The target was 2-oxo-4-hydroxy-4-carboxy-5-ureidoimidazoline decarboxylase from a gammaproteobacterium, an enzyme of urate breakdown; the sequence used may be one domain of it. The binder was a nanobody of 114 residues. Every structure here was predicted and every verdict on binding was inferred from such predictions; nothing was tested at the bench.

Target: MTLNELNALTPSQAYQYFEQACAAKNWVSQMVEARPYYSLARIETQAKLAWKACNNDDILEAFTAHPMIGDVDSLRAKFANTKAIASGEQSGTAQASEETLLALKKANEDYLKKHGFIFIICATGLSADTMLNALLARLPNSTDEEITIAAGEQLKITLLRLNKALTEEEKSE

Starting nanobody: QVQLQESGGGLVQAGGSLRLSCAASGSISSDAYMGWYRQAPGKQREFVAISAIGSNVYAGSVKGRFTISRDNAKNTVYLQMNSLEPEDTAVYYCNVIQISGKYWGQGTQVTVSA

Residues were numbered sequentially along each chain as shown, not by an antibody scheme.

The site lay on helical parts of the target, from Glu99 to Lys114 and from Asp129 to Leu139, with Pro140 in the loop just after. It mixed greasy residues (Leu102, Leu132, Leu136, Leu139) with charged ones (Lys106, Asp110, Lys114). In the starting model, the binder's Tyr33 in CDR1 sat in the middle, hydrogen bonding to target Lys106 and Asp110 and resting on Leu136 and Leu139. CDR2 covered the Glu99 end through Ser55 and Val57. CDR3 reached Leu136 and Pro140 through Ile97, Lys114 through Ile99, and Pro140 through Lys102. Each round below edited the template, meaning the best design so far.

Round 1: Y33L + V57L + K102Y

The first edits touched all three loops. Tyr33 made the central contacts just described, including a side-chain hydrogen bond to the backbone of target Ala107. Val57 in CDR2 lay against target Glu99, Thr100 and Leu132, and Lys102 in CDR3 against Pro140.

Together the edits were expected to reduce affinity sharply, and the starting design stayed as the template. The model gave no reliable placement for the variant, so its new contacts could not be read. One likely factor was that leucine's side chain cannot form the hydrogen bonds Tyr33 made, though the round did not separate the three edits.

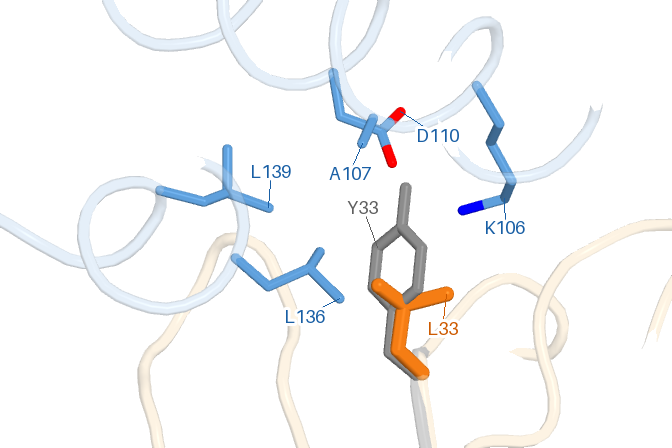
Y33L, with the old side chain in gray, the new one in orange and target residues Lys106, Ala107, Asp110, Leu136 and Leu139 in blue; the variant is laid onto the earlier design's pose. Dashes in these pictures mark polar contacts in a single prediction; only those that persist from model to model count as bonds in the text.

Round 2: I53T

This was a single edit in CDR2. Ile53 sat near target Lys106 but made only slight contact with it.

The edit was expected to enhance affinity, and I53T was carried into the template. Thr53 now rested properly against Lys106. A likely reason is that a small, partly polar side chain suits the surroundings of a charged lysine better than a purely greasy one.

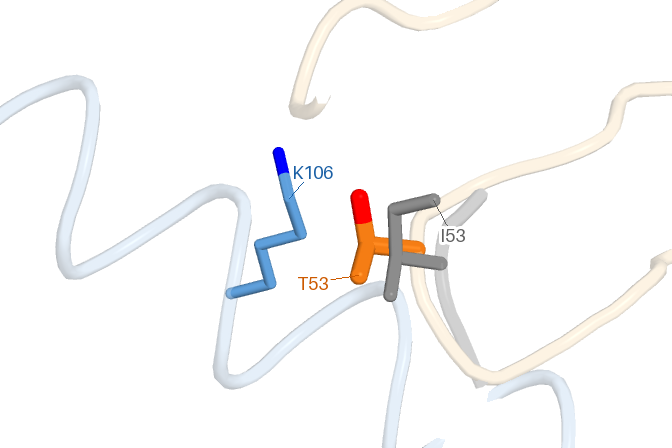
I53T beside target Lys106.

Round 3: I28V + S55L + I99V

Ile28 in CDR1 had no lasting contact with the target. Ser55 in CDR2 hydrogen bonded to the backbone of target Glu99 and lay against Glu99 and Leu102. Ile99 in CDR3 packed on target Lys114, and its backbone hydrogen bonded to the same residue.

An enhanced affinity was expected from the set, and all three edits joined the template. Leu55 gave up the hydrogen bond but kept its packing on Leu102, while Val99 kept both Lys114 contacts and also reached Leu139. The binder's Ala52 now touched Lys106. Greasy Leu55 against greasy Leu102 probably helped, but the gain belonged to the three edits jointly.

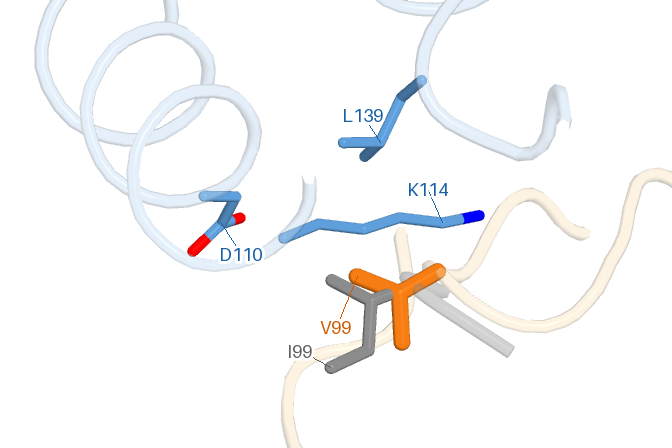
I99V, with target residues Asp110, Lys114 and Leu139.

Round 4: T53W + V57Y + V99I

Two CDR2 positions received large aromatic residues, and position 99 returned to isoleucine. In the template, Thr53 packed on target Lys106, Val57 on Glu99 and Thr100, and Val99 on Lys114 and Leu139.

Affinity was expected to fall sharply, so the template did not change. No dependable pose emerged, and the lost contacts could not be itemized. The bulk added at two neighboring CDR2 sites was a plausible cause, but the round could not say which edit mattered.

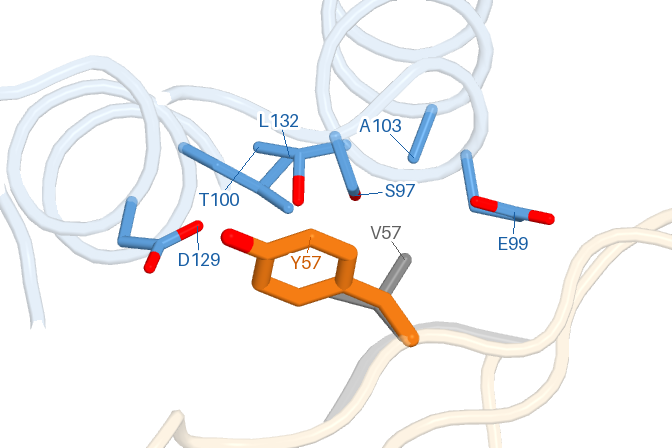
V57Y, laid onto the earlier design's pose, with target residues Ser97, Glu99, Thr100, Ala103, Asp129 and Leu132.

Round 5: I97W

Ile97, in CDR3, packed on target Leu136 and Pro140. Here it alone was exchanged for tryptophan.

The edit was expected to reduce affinity by a wide margin, and it was set aside. The prediction offered no trustworthy arrangement of the two proteins. With only one change made, the loss could be assigned to it: tryptophan was probably too large for the space Ile97 had filled in this template.

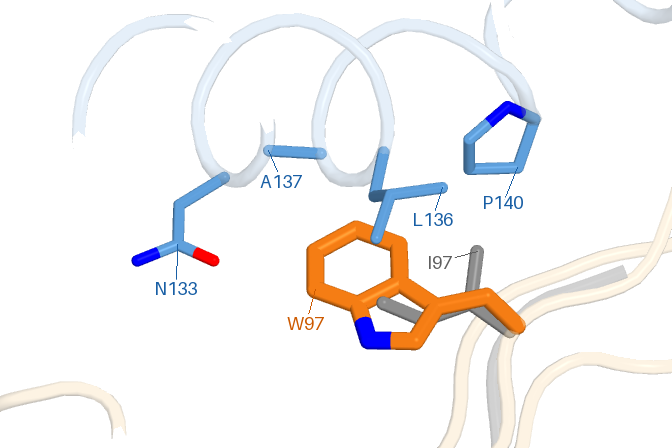
I97W, with target residues Asn133, Leu136, Ala137 and Pro140.

Round 6: T53S + L55Y + I97S

Thr53 packed on target Lys106, Leu55 on Leu102, and Ile97 on Leu136 and Pro140. All three were replaced by residues carrying a hydroxyl group.

The combination was expected to reduce affinity greatly, and the template stood. Ser53 and Tyr55 held their predecessors' contacts, but Ser97 lost Pro140 and only grazed Leu136. Elsewhere, Ala52 let go of Lys106 and Val57 of Glu99. Small, polar serine was likely a poor match for the greasy patch under position 97, although the other edits may have contributed.

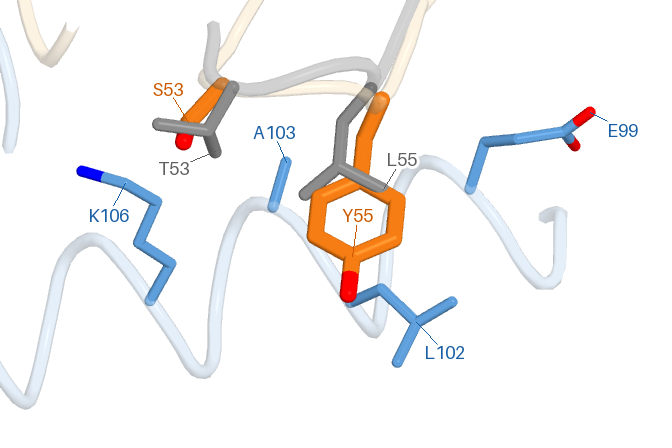
L55Y and T53S, with target residues Glu99, Leu102, Ala103 and Lys106.

Round 7: I97L

Position 97 was edited alone again, this time to leucine, a side chain of the same size and greasiness as the isoleucine that packed on target Leu136 and Pro140.

Even this mild swap was expected to reduce affinity, and Ile97 stayed. Leu97 kept both contacts and added Leu139, while Val57 lost Thr100. The contacts alone did not account for the drop.

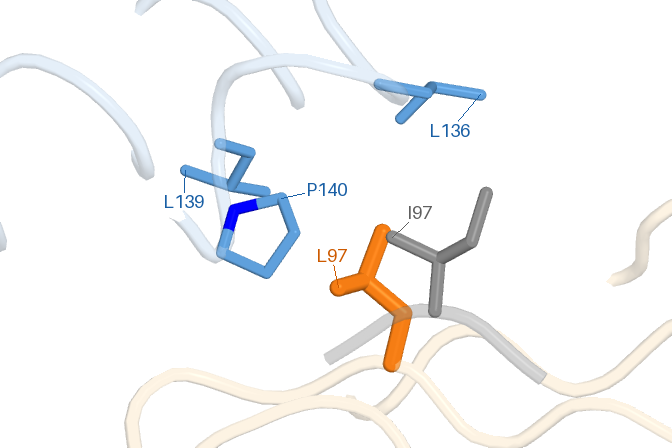
I97L, with target residues Leu136, Leu139 and Pro140.

Round 8: D31Y + T53Q + I97V

In CDR1, the backbone of Asp31 hydrogen bonded to target Lys106. Thr53 packed on that same lysine, and Ile97 on Leu136 and Pro140.

No real change in affinity was expected, and the edits were not carried forward. All three new residues repeated the old contacts; only Val57's packing on Glu99 was lost. The bond at position 31 came from the backbone, which may be why it survived a very different side chain.

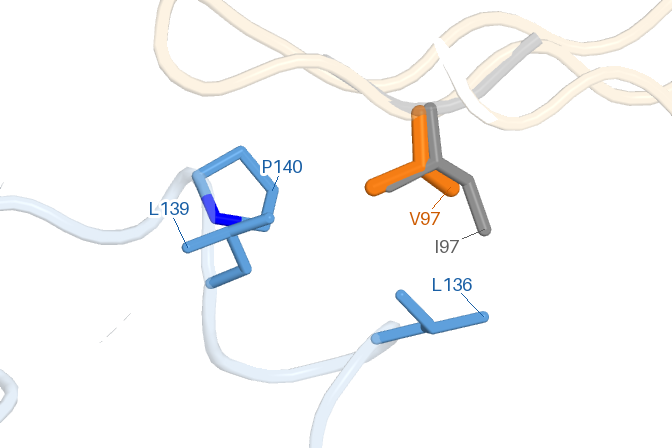
I97V, with target residues Leu136, Leu139 and Pro140.

Round 9: L55V + N56R + V99W

Leu55 packed on target Leu102, and Asn56, also in CDR2, just brushed Glu99. Val99 packed on Lys114 and Leu139 and hydrogen bonded to Lys114 through its backbone.

The set was expected to reduce affinity, leaving the template as it was. Val55 touched Leu102 and Ala103, and Arg56 gained nothing over Asn56. Trp99 kept Lys114 but lost Leu139, and around Lys106 the contacts thinned: Asp31 and Tyr33 lost their hydrogen bonds to it and Thr53 its packing. The large tryptophan may have disturbed the fit, though this was not isolated.

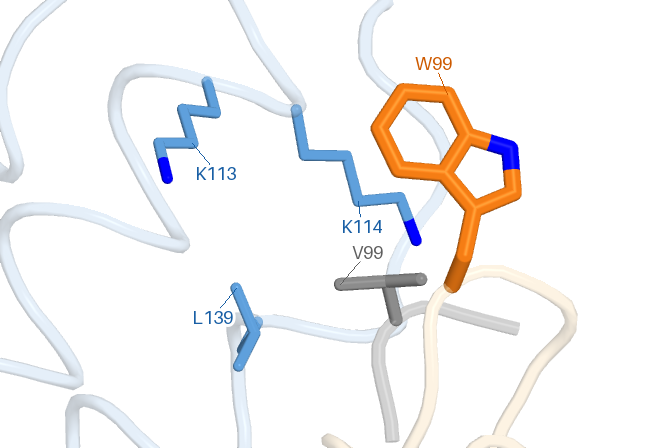
V99W, with target residues Lys113, Lys114 and Leu139.

Round 10: A52F

Ala52, a small CDR2 residue, packed on target Lys106. It was the only position edited.

Phenylalanine here was expected to reduce affinity, and alanine was kept. Phe52 held Lys106 and added Ala103, but Tyr33 and Thr53 no longer packed on Lys106. The larger ring had probably crowded its neighbors away from the lysine, so one residue's gain cost two others.

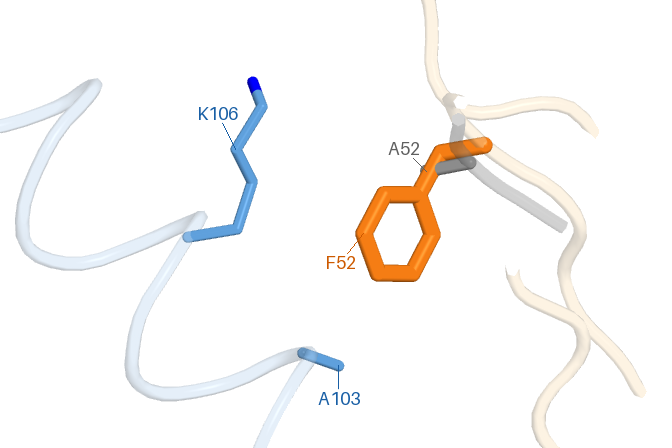
A52F, with target residues Ala103 and Lys106.

Round 11: D31E + N56I + G101F

Asp31 held target Lys106 by a backbone hydrogen bond. Asn56 made slight contact with Glu99, and Gly101 in CDR3 slight contact with Pro140.

A steep loss of affinity was expected, and the template was unchanged. Glu31 no longer made the backbone bond and only skimmed Lys106. Thr53 lost its hold there too, while Leu55 gained one. Ile56 and Phe101 touched no more than before. Because glutamate carries the same charge as aspartate, charge did not explain the result, and the contacts did not show which edit was responsible.

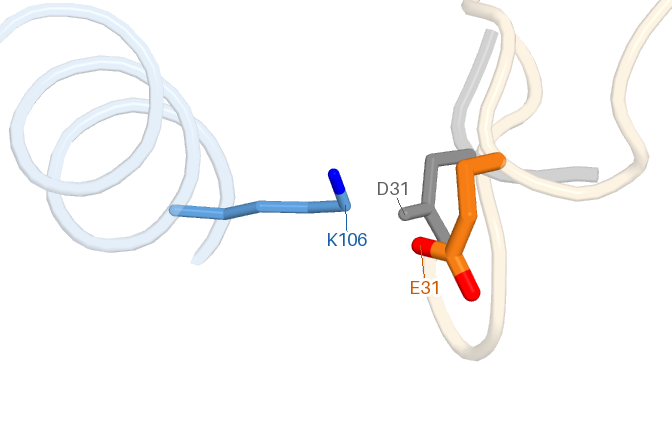
D31E beside target Lys106.

Round 12: Y33F + S100T + K102E

Tyr33 still held target Lys106, Asp110 and the backbone of Ala107 by hydrogen bonds. Ser100 in CDR3 had no steady contact, and Lys102 packed on Pro140.

These edits were expected to reduce affinity severely, and none was kept. The complex could not be placed with confidence. Phenylalanine keeps the ring but lacks the hydroxyl group, so the lost hydrogen bonds were a likely contributor; the charge reversal at position 102 could not be ruled out.

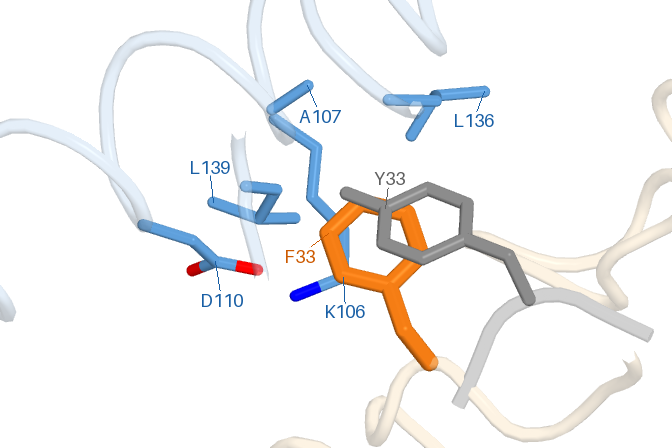
Y33F, with target residues Lys106, Ala107, Asp110, Leu136 and Leu139.

Round 13: D31H + L55W + N56R

The backbone of Asp31 bonded to target Lys106, Leu55 packed on Leu102, and Asn56 lightly met Glu99.

Much weaker affinity was expected, so the template carried on. Again the prediction yielded no pose worth interpreting. Tryptophan is much larger than leucine and may not have fitted beside Leu102, but the edits were never tested apart.

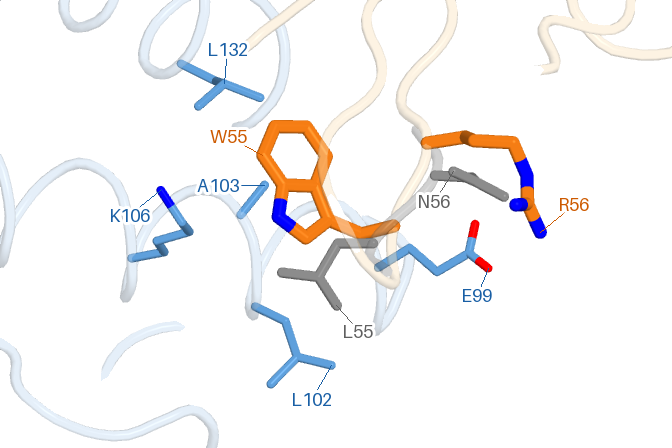
L55W and N56R, with target residues Glu99, Leu102, Ala103, Lys106 and Leu132.

Round 14: D31N + L55S + K102R

This round put serine back at position 55, where Leu55 packed on target Leu102. It also changed Asp31, with its backbone bond to Lys106, and Lys102, which packed on Pro140.

The result was expected to reduce affinity, and Leu55 remained. Ser55 recovered the hydrogen bond to the backbone of Glu99 and still touched Leu102. Asn31 kept its backbone bond, whereas Arg102 met Pro140 only weakly. Serine offers less greasy surface to Leu102, which may have outweighed the regained bond.

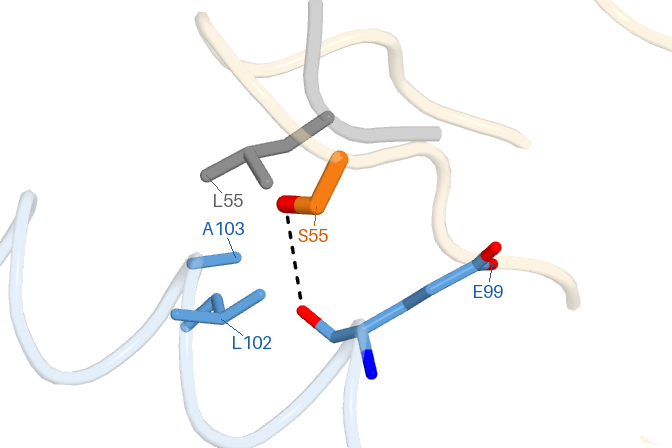
L55S, with target residues Glu99, Leu102 and Ala103.

Round 15: A52F + T53S + V99I

Ala52 and Thr53 both packed on target Lys106, and Val99 on Lys114 and Leu139.

The trio was expected to reduce affinity and was dropped. Phe52 again added Ala103, Ser53 had only a faint contact with Lys106, and Ile99 lost Leu139. Asp31 lost its backbone bond, and Tyr33 lost its packing on Lys106 and its bond to the backbone of Ala107. As when A52F was tried alone, crowding by the large ring was a likely part of the cause.

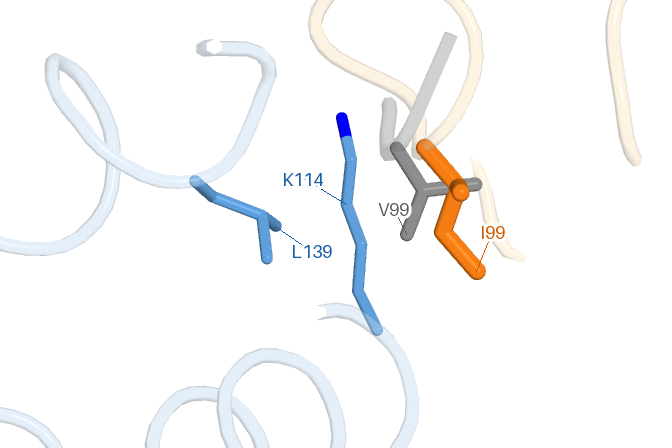
V99I, with target residues Lys114 and Leu139.

Round 16: N95L + I97W + G101F

All three edits fell in CDR3. Asn95 had no steady target contact, Ile97 packed on target Leu136 and Pro140, and Gly101 barely met Pro140.

This set was expected to enhance affinity, and all three edits entered the template. The binder shifted on the target. Leu95 now packed on Pro140, and Trp97 on Asp110, Lys114 and Leu139, with a side-chain hydrogen bond to the backbone of Leu139. The framework residue Tyr37 gained Leu136 and Pro140. Tyr33 lost its bonds to Lys106 and Ala107 but kept Asp110, while Phe101 had no steady contact. The shifted pose probably gave the large Trp97 room it had lacked when tried alone; the edits' separate shares were unknown.

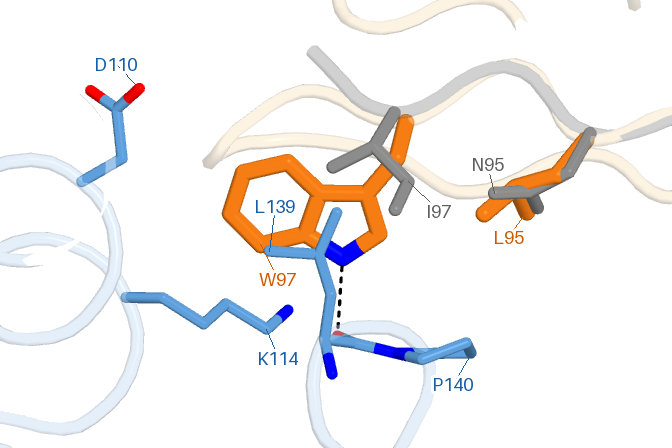
I97W and N95L, with the old binder laid onto the new pose and target residues Asp110, Lys114, Leu139 and Pro140.

Round 17: Y33L + Y58F + K102L

In the shifted pose, Tyr33 hydrogen bonded to target Asp110 and packed on Lys106, Asp110, Leu136 and Leu139. Tyr58 in CDR2 bonded to Asn133 through its backbone, and Lys102 packed on Pro140 and bonded to its backbone.

Affinity was expected to drop sharply, and the edits were rejected. The pose moved again. Leu33 scarcely met Leu136, Phe58 lost the backbone bond, and Leu102 turned to Lys114 and Leu139. Phe47, Ala52 and Thr53 lost their contacts as well. Leucine could not replace Tyr33's hydrogen bond, a probable part of the loss.

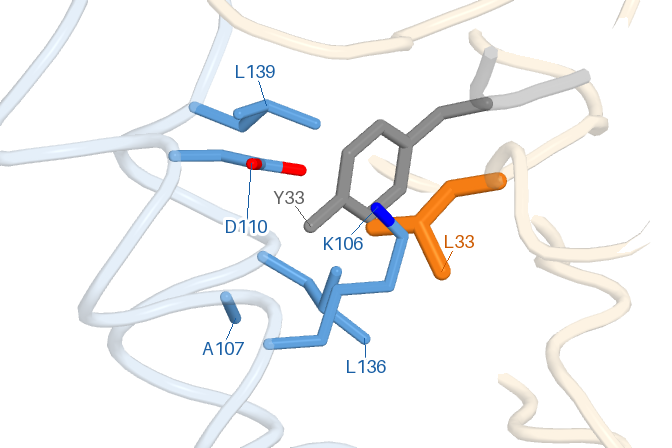
Y33L, with target residues Lys106, Ala107, Asp110, Leu136 and Leu139.

Round 18: Y33R + N56E + W97L

Tyr33 and Trp97 both contacted target Asp110 and Leu139, and Asn56 lightly touched Glu99.

The edits were expected to reduce affinity heavily, and the template was retained. No pose could be relied on. Arginine at position 33 would have brought positive charge close to Lys106, a likely source of repulsion, but the loss of Trp97 may have mattered just as much.

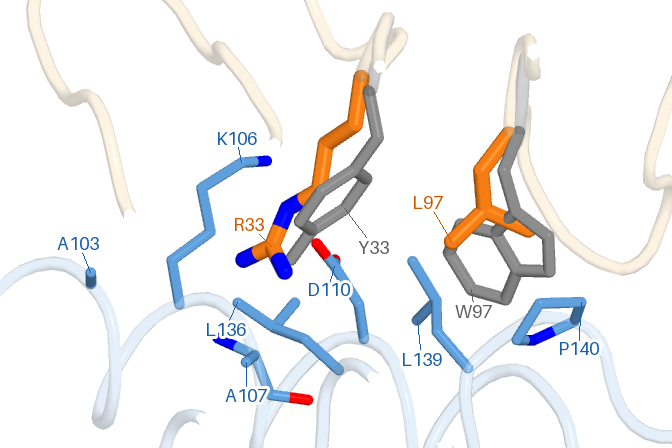
Y33R and W97L, laid onto the earlier design's pose, with target residues Ala103, Lys106, Ala107, Asp110, Leu136, Leu139 and Pro140.

The best design was therefore the one from round 16, carrying I28V, I53T, S55L, N95L, I97W, I99V and G101F. It was expected to enhance affinity greatly over the starting nanobody.

Final design: QVQLQESGGGLVQAGGSLRLSCAASGSVSSDAYMGWYRQAPGKQREFVAISATGLNVYAGSVKGRFTISRDNAKNTVYLQMNSLEPEDTAVYYCLVWQVSFKYWGQGTQVTVSA

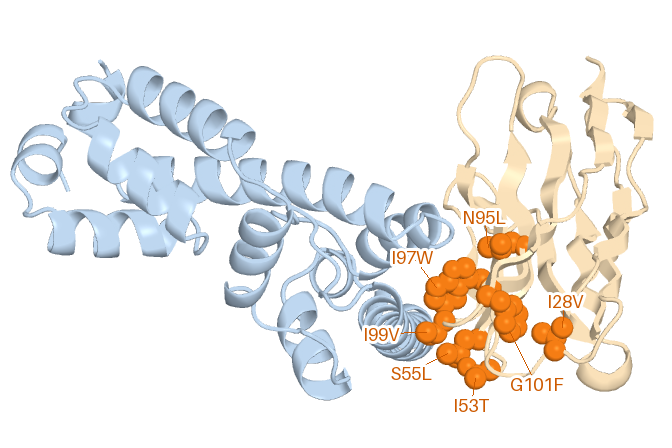
The whole final complex, with the target in pale blue, the binder in pale orange and the side chains that differ from the start as orange spheres.

What this target wants from a binder

The predictions favored a tyrosine at position 33, at the center of the site, where it could pack on Leu136 and Leu139 and hydrogen bond to Asp110. Leucine, phenylalanine and arginine there all went with large predicted losses, though always alongside other edits.

Around Lys106, they favored small residues: alanine at 52, since phenylalanine lost ground even alone, and threonine at 53, which improved on isoleucine by itself. Glutamine at 53 appeared in a set that changed little. Opposite Leu102, leucine at 55 looked best, with serine, valine, tyrosine and tryptophan all part of weaker sets.

In CDR3, valine at 99 suited Lys114, and the sets that enlarged it fared worse. Position 97 depended on its surroundings: isoleucine served the earlier pose, in which tryptophan alone failed, while tryptophan belonged to the better, shifted pose that came with leucine at 95 against Pro140. Those edits are best treated as a group. Lysine at 102 was worth keeping for its contact with Pro140, since no set that replaced it did better.

The predictions advised against adding bulk beside Lys106, placing positive charge at position 33, or putting a small polar residue over the greasy patch at 97. They also suggested that a side chain rejected in one pose may deserve another trial once the pose has moved.